# Minibinder substitutions against a GNAT family acetyltransferase

A lone tryptophan sits on one of the target's helices, flanked by phenylalanines, in a site that extends over neighbouring strands and loops. The target is a GNAT family acetyltransferase from Pseudomonadota, possibly one domain of the full protein, and the binder was a helical minibinder of 73 residues.

Target sequence: MPPLTIRSLRPDDSAQLIEIYRHESVLAYTAQVPHRSESFWRDFYVTRDPDAVELVAEVQGRAIGHLGLIQNRNPRRKHVASFGLAVHPDFQGQGAGGGLIAEMLNMTDNWLNILRVELSVSVDNARAIALYQRYGFQSEHETRFDLFTGGRFVNTLHMARFHPNWADLVPGQPI

Starting binder sequence: SSSFFKFMFGGEGEDDAKSFAKRLAKLVRLKRGEFKDEEDMKEWIRDYLEGAAPENPEFASRVFDLTLEELAS

Co-folded model of the target and the binder:
């Protein structure tokens, strides 16, 4: 496979974002509905939170993966962030998801001082769950019938990962 | 809510809705010349929010109201 680059989102990525997010397999796991999200992704660079981390996985000048991370805006939850991840179906299983997560975690661990990174994922998305587990995410709970996708009601799994030095960040808390 | 919702909006709180409404108002101002009238603009905003937050129509309705407030100021 040609070299993979992880970089920040650029304004001219909008066409590639639309392409990534129009695929049914991507829509199935992102709570997106067919055809309704195109204008959202077309204008995403304008409407994005400027404080969000927006990462793109690029191969040969083509954006083929996207990760967006936002810190919680509640003053009492600024140590918490959540993210979304999508990889173009033709490029899945080739390290793009892992590369995006690795750079996100570099940001959260070393630059953003995030204690807790959280996500939700369809229980049917075994590939994503395995990927998240490899990067230290652990299951916390499951929400029944939380998502309707492809004609089916599915449960979602809620996972979280803690800063590797969390004990130093929260003195007096059990390890 | 889904991972998609959270990375888009941060959460379902009032501060999350206010933050997005300010950014959506900015987009709407940039598109001002594309709207026939105020009702056309409102319908565009509704359609946009249905696409952005299909899983939380209450949140979408809150953002809609806040966006109109931003545009009026």
């Amino acid at each position: 496979m040609p070299p993979l680059t992880i970089r920040s989102l650029r304004p001219d990525d909008s066409a590639q974002l639309i392409e990534i997010y129009r695929h049914e397999s991507v829509l199935a796991y992102t709570a997106q509905v067919p055809h309704r999200s195109e204008s959202f992704w077309r204008d995403f660079y304008v409407t994005r939170d400027p404080d969000a981390v927006e990462l793109v996985a690029e191969v040969q000048g083509r954006a083929i993966g996207h990760l967006g991370l936002i810190q919680n805006r509640n003053p009492r939850r600024k140590h918490v962030a959540s993210f979304g991840l999508a990889v173009h179906p033709d490029f899945q299983g080739q390290g793009a998801g892992g590369g995006l997560i690795a750079e996100m975690l570099n940001m959260t661990d070393n630059w953003l001082n995030i204690l807790r990174v959280e996500l939700s994922v369809s229980v049917d998305n075994a590939r994503a769950i395995a990927l998240y587990q490899r990067y230290g995410f652990q299951s916390e709970h499951e929400t029944r019938f939380d998502l309707f996708t492809g004609g089916r009601f599915v449960n979602t799994l809620h996972m979280a990962r803690f800063h590797p030095n969390w004990a130093d960040l929260v003195p007096g808390q059990p390890i | 809510s889904s991972s998609f919702f959270k990375f888009m909006f941060g959460g379902e709180g009032e501060d999350d809705a206010k933050s997005f409404a300010k950014r959506l108002a900015k987009l709407v101002r940039l598109k001002r010349g594309e709207f026939k009238d105020e009702e056309d603009m409102k319908e565009w905003i509704r359609d946009y929010l249905e696409g952005a937050a299909p899983e939380n129509p209450e949140f979408a309705s809150r953002v809609f109201d806040l966006t109109l407030e931003e545009l009026a100021s």

All structures and changes in binding described here were computed, and none was measured. Each variant was made from the parent sequence, meaning the best design up to that point, and compared with it. Substitutions always refer to the binder.

## Y48F

Y48F left predicted binding about the same. In the binder's third helix, Y48 had rested against target F40 and hydrogen bonded to target T47. Phenylalanine lost that bond along with the hydroxyl, but stayed against F40 and also reached target S39. This suggested that the ring mattered more than its polar tip. The parent sequence kept tyrosine.

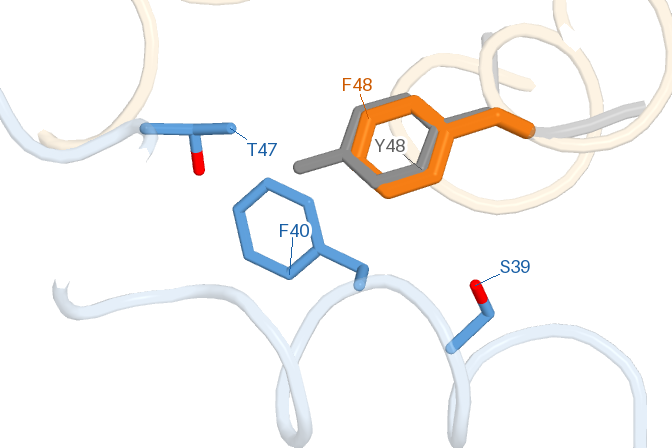
Y48F beside target S39, F40 and T47, with the old side chain in gray, the new one in orange and target residues in blue. In every panel, a dashed line is a polar contact in that particular model; only those that persist from model to model count as bonds in the text.

## F9M

The F9M variant was predicted to bind more weakly and was set aside. F9, in the first helix, had hydrogen bonded through its backbone to target R73, whereas methionine made no lasting contact. Binder F4 also lost target W41, binder K6 lost target S82, and binder S19 lost its bond to R73, although some new contacts formed elsewhere. Methionine has the same backbone groups as phenylalanine, so the ring may have helped indirectly by holding this segment in position.

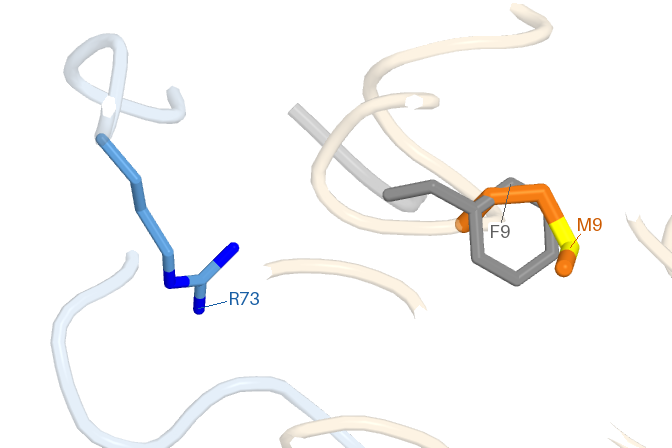
Position 9 of the binder in F9M, shown with target R73.

## R23K

R23K was predicted to weaken binding sharply. From the second helix, R23 had lain along target T47, R48 and D49 and hydrogen bonded to the backbone of T47 and R48, despite the like charge of target R73 nearby. With lysine, the binder could not be placed reliably. Lysine keeps the positive charge but lacks the broad, flat guanidinium group, which probably let arginine reach both backbone sites at once. Arginine stayed.

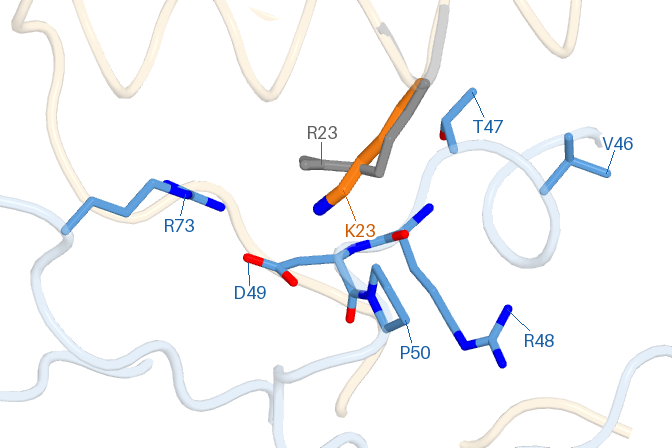
R23K laid onto the earlier design's pose, near target V46, T47, R48, D49, P50 and R73.

## F4R/G10E

Together, F4R/G10E underperformed badly in silico and were discarded. F4, in the first helix, had nestled against target T30, Q32 and W41, while the loop residue G10 only grazed target I70, N72 and R73. The variant had no dependable binding arrangement. Arginine may have been a poor partner for the tryptophan patch, or the loop may have needed glycine's flexibility, but the two effects could not be separated.

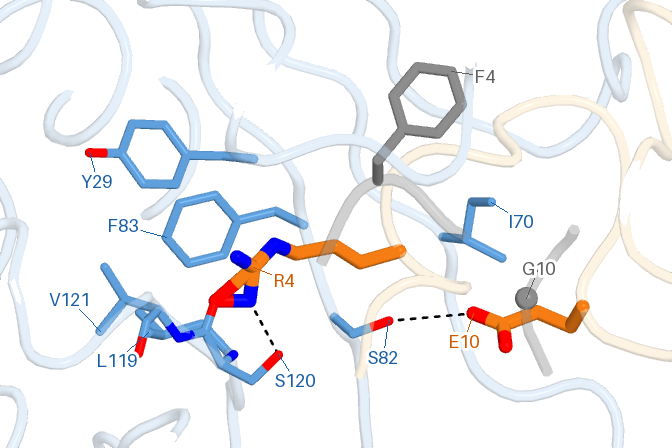
F4R/G10E with target Y29, I70, S82, F83, L119, S120 and V121.

## F7E/L30E

Predicted binding was far weaker with F7E/L30E. F7, in the first helix, had filled a pocket lined by target W41, F44, H66, G68, F83 and G84, and L30, in the second, had leaned on target V46. The model found no convincing complex for the variant. Burying a carboxylate among aromatic rings is costly, which made F7E a plausible cause, though L30E also replaced a nonpolar contact with a charge. Neither was kept.

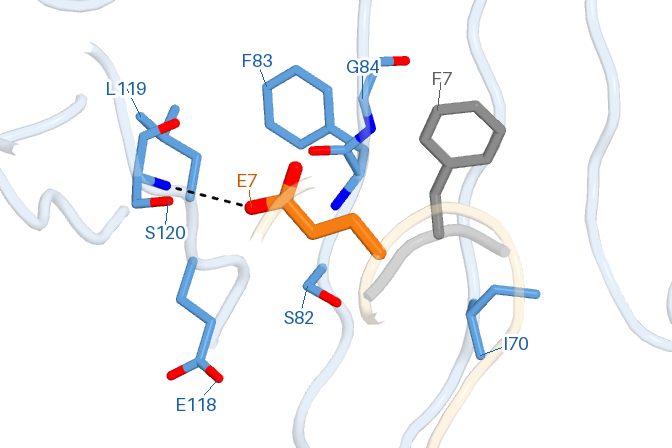
The F7E substitution with target I70, S82, F83, G84, E118, L119 and S120.

## F9A/L27F

F9A/L27F was predicted to bind much more weakly than the parent sequence. Alanine removed the ring from the residue whose backbone had bonded to target R73. Phenylalanine added bulk in the second helix, where L27 had fitted against target D43, V46 and T47. The variant's placement was too uncertain for its contacts to be read. Lost support at position 9, crowding at position 27, or both could have been responsible, and the pair was dropped.

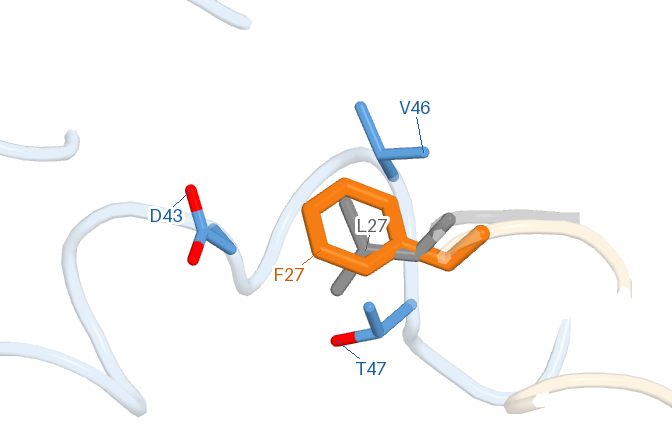
The L27F substitution next to target D43, V46 and T47.

## F20L

F20L underperformed in silico, so phenylalanine was retained. F20, in the second helix, had pressed against target T47, which the smaller leucine hardly reached. Binder L30 also came away from target V46, although binder M8 gained contact with target W41 and F44. The larger ring probably helped seat the second helix against this stretch of the target.

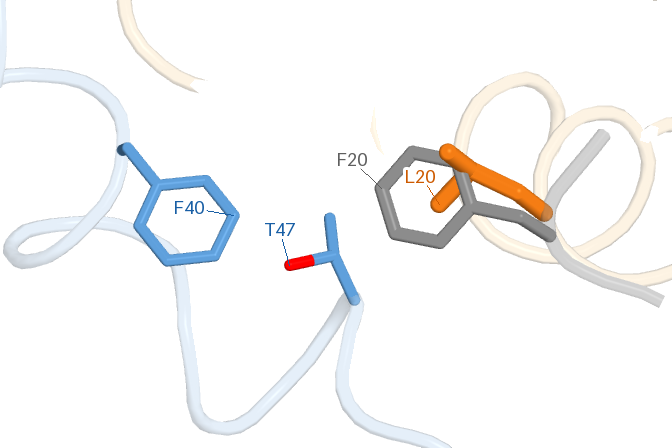
F20L shown with target F40 and T47.

## M8L/P54E

The M8L/P54E variant was predicted to bind more tightly and became the parent sequence. In the first helix, M8 had touched only target F40, whereas leucine engaged F40, W41 and F44. In the third helix, P54 had skimmed target A31 and V33, and glutamate settled against V33.

The surrounding contacts shifted too. Binder F4 exchanged target Q32 for G84, binder F7 exchanged target W41 for target E54, and binder Y48 reached target S39, while binder S19 lost its bond to target R73. A branched, nonpolar leucine plausibly suited the aromatic cluster, but the gain belonged to the pair, since neither substitution was made alone.

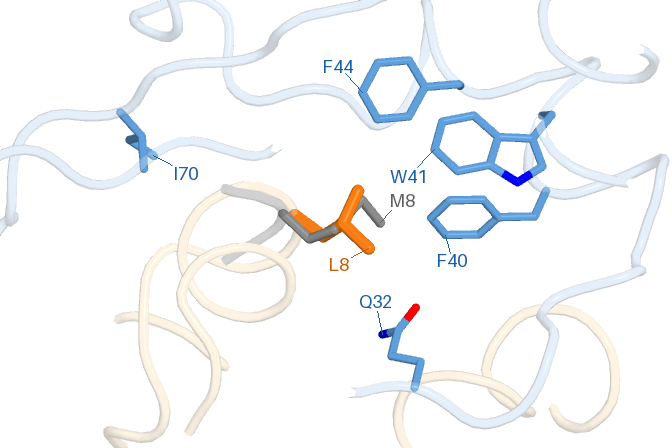
The M8L substitution among target Q32, F40, W41, F44 and I70.

## L8A

Cutting the new leucine back with L8A was predicted to weaken binding greatly. L8 had spanned target F40, W41 and F44, and with alanine no reliable complex emerged. A methyl group was presumably too small to cover those rings. Both methionine and leucine had supported an interface, so the position appeared to need a sizeable nonpolar side chain. Leucine remained.

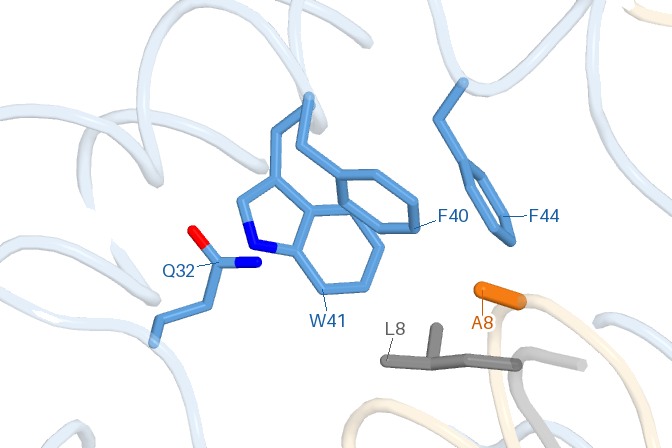
L8A facing target Q32, F40, W41 and F44.

## W44F

W44F outperformed the parent sequence in silico and was carried forward, joining M8L/P54E. Binder W44, in the third helix, had lain against target S39, while its replacement only brushed target D43. Elsewhere, binder S19 regained its hydrogen bond to target R73 and binder L30 made contact with target V46. The substituted residue's own contacts did not explain the gain. The smaller ring may have let the second helix settle more favorably on the target.

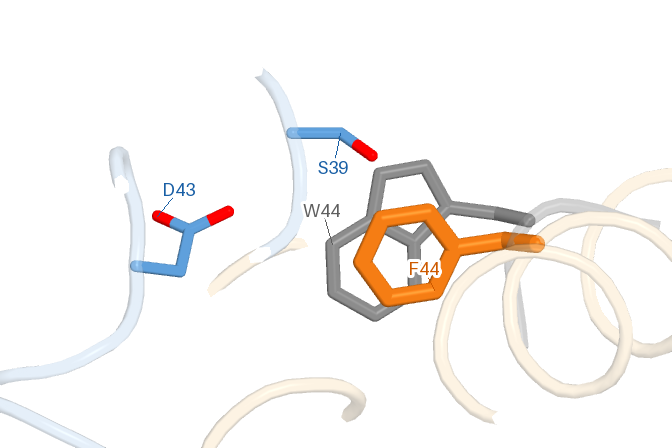
Binder W44F near target S39 and D43.

## F7K

The single substitution F7K fell far short of the parent sequence in silico. F7 had been surrounded by target F44, E54, H66, G68, F83 and G84, and the lysine variant could not be docked with any certainty. Even with the acidic target E54 at hand, a flexible, charged chain apparently could not stand in for a ring lying against glycines and aromatics. This agreed with the earlier glutamate variant and showed that position 7 was sensitive by itself. F7 was kept.

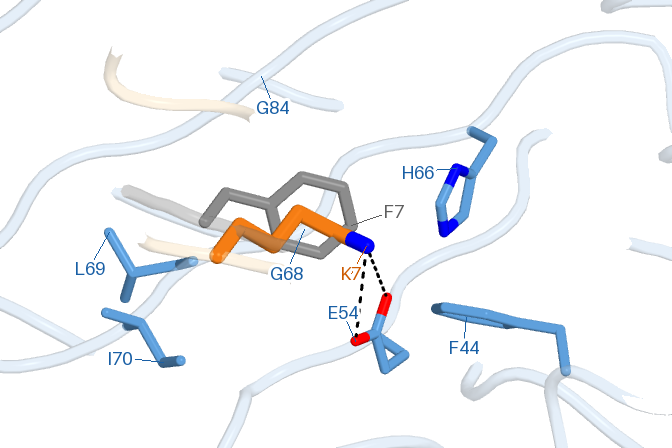
F7K with target F44, E54, H66, G68, L69, I70 and G84.

## D16E/E54Q

D16E/E54Q made no appreciable difference to predicted binding. D16, in the second helix, had formed a salt bridge with target R73, and the longer glutamate held no consistent contact. Binder S19 lost its bond to R73 as well. Binder E54 had only a marginal contact with target A31 and V33 in this parent sequence, while glutamine rested on V33, and binder F4 gained target L85. Either the R73 contacts and the charge at position 54 counted for little, or gains offset losses. The parent sequence was unchanged.

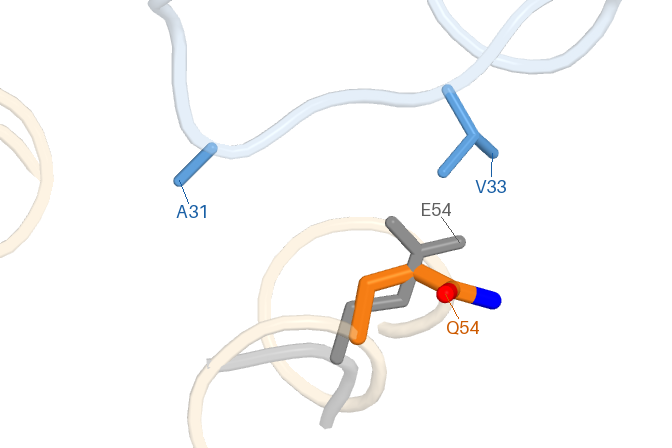
The binder's E54Q substitution beside target A31 and V33.

## L24N

With L24N, the binder was predicted to bind far more weakly. Both leucine and asparagine at this second-helix position had only a glancing contact with target T47, so direct contact did not account for the drop. Farther away, binder F4 lost target G84, binder F7 lost target E54 and binder L30 lost target V46, while binder Y48 gained target D43. Leucine probably supported the binder's own core, a role for which polar asparagine, a poor helix former, is ill suited. The substitution was not adopted.

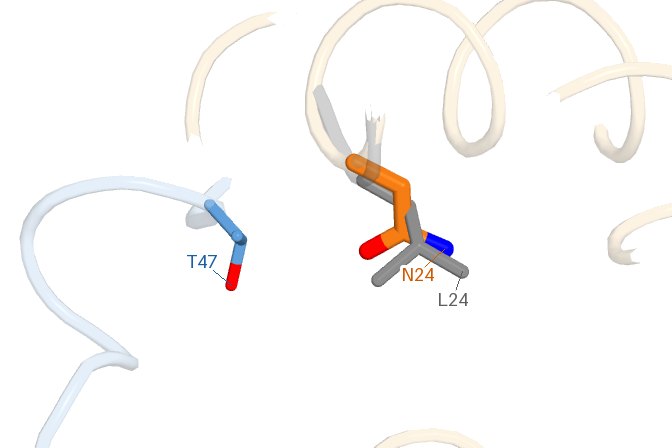
L24N shown with target T47.

## Y48R

Y48R was predicted to weaken binding severely and was not kept. Y48 had lain against target S39, F40 and T47, with hydrogen bonds to T47 and the backbone of F40. The arginine variant gave no trustworthy arrangement on the target. Arginine can donate hydrogen bonds, yet phenylalanine, which cannot, had been tolerated earlier. The likeliest requirement was therefore an uncharged aromatic ring beside F40.

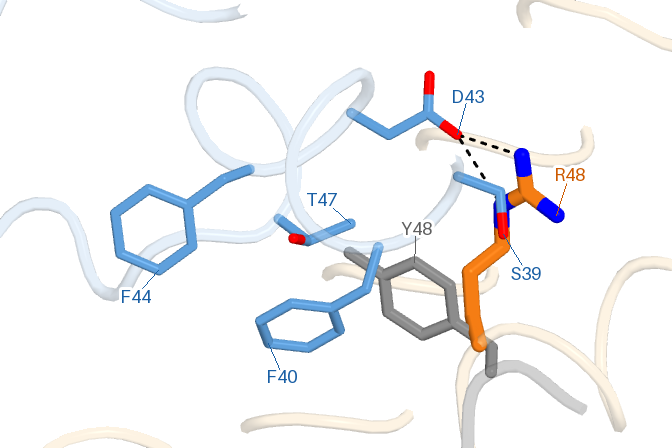
Y48R with target S39, F40, D43, F44 and T47.

## G51E

G51E underperformed in silico. G51, in the third helix, had sat at the fringe of target A31 and Q32. Glutamate added a hydrogen bond to the backbone of target S37, but binder L8 lost contact with target F44. The added side chain may have nudged the binder out of its best fit, trading nonpolar packing for a polar bond of less value. Glycine stayed.

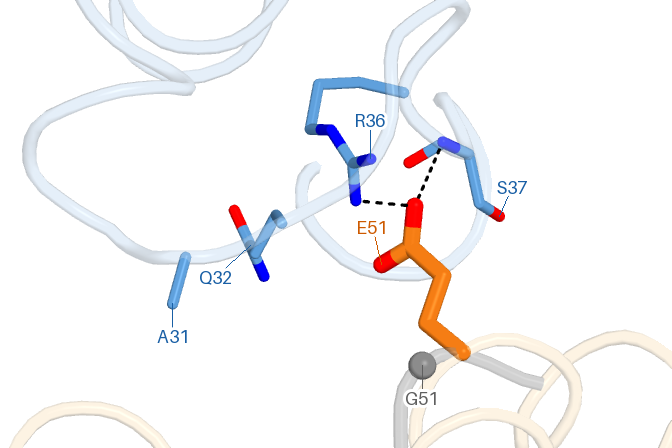
G51E near target A31, Q32, R36 and S37.

## The best design

The best design carried M8L/W44F/P54E. It was predicted to bind much more tightly than the starting binder, and its interface was modelled with confidence.

Final binder sequence: SSSFFKFLFGGEGEDDAKSFAKRLAKLVRLKRGEFKDEEDMKEFIRDYLEGAAEENPEFASRVFDLTLEELAS

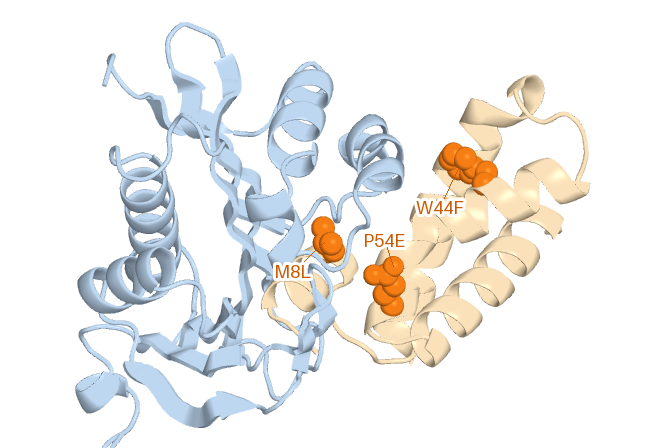
The final complex, with the target in pale blue, the binder in pale orange and the side chains that differ from the start as orange spheres.

## What the predictions favor against this target

The predictions favored nonpolar side chains on the binder's first helix: phenylalanine at position 7 in the pocket around target F44, H66 and F83, and leucine at position 8 across target F40, W41 and F44. F4, against target Y21, T30, W41 and G84, completed this patch, though it was never changed alone. Phenylalanine was also preferred at position 9.

On the second helix, they favored arginine at position 23 for the backbone of target T47 and R48, phenylalanine at 20 against T47, and leucine at 24, probably to support the fold. On the third, they favored an aromatic ring at 48 beside target F40, phenylalanine over tryptophan at 44, and glycine over glutamate at 51. Salt bridges from binder K6, D16, K31 and E50 to target E118, R73, D43 and R36, respectively, bordered the interface, but none was tested in isolation.

The changes to avoid, according to the predictions, were charges in place of the rings at positions 7 and 48, a much smaller side chain at 8, lysine at 23 and a polar residue such as asparagine at 24. Preserving nonpolar packing generally appeared to matter more than adding or keeping a peripheral hydrogen bond.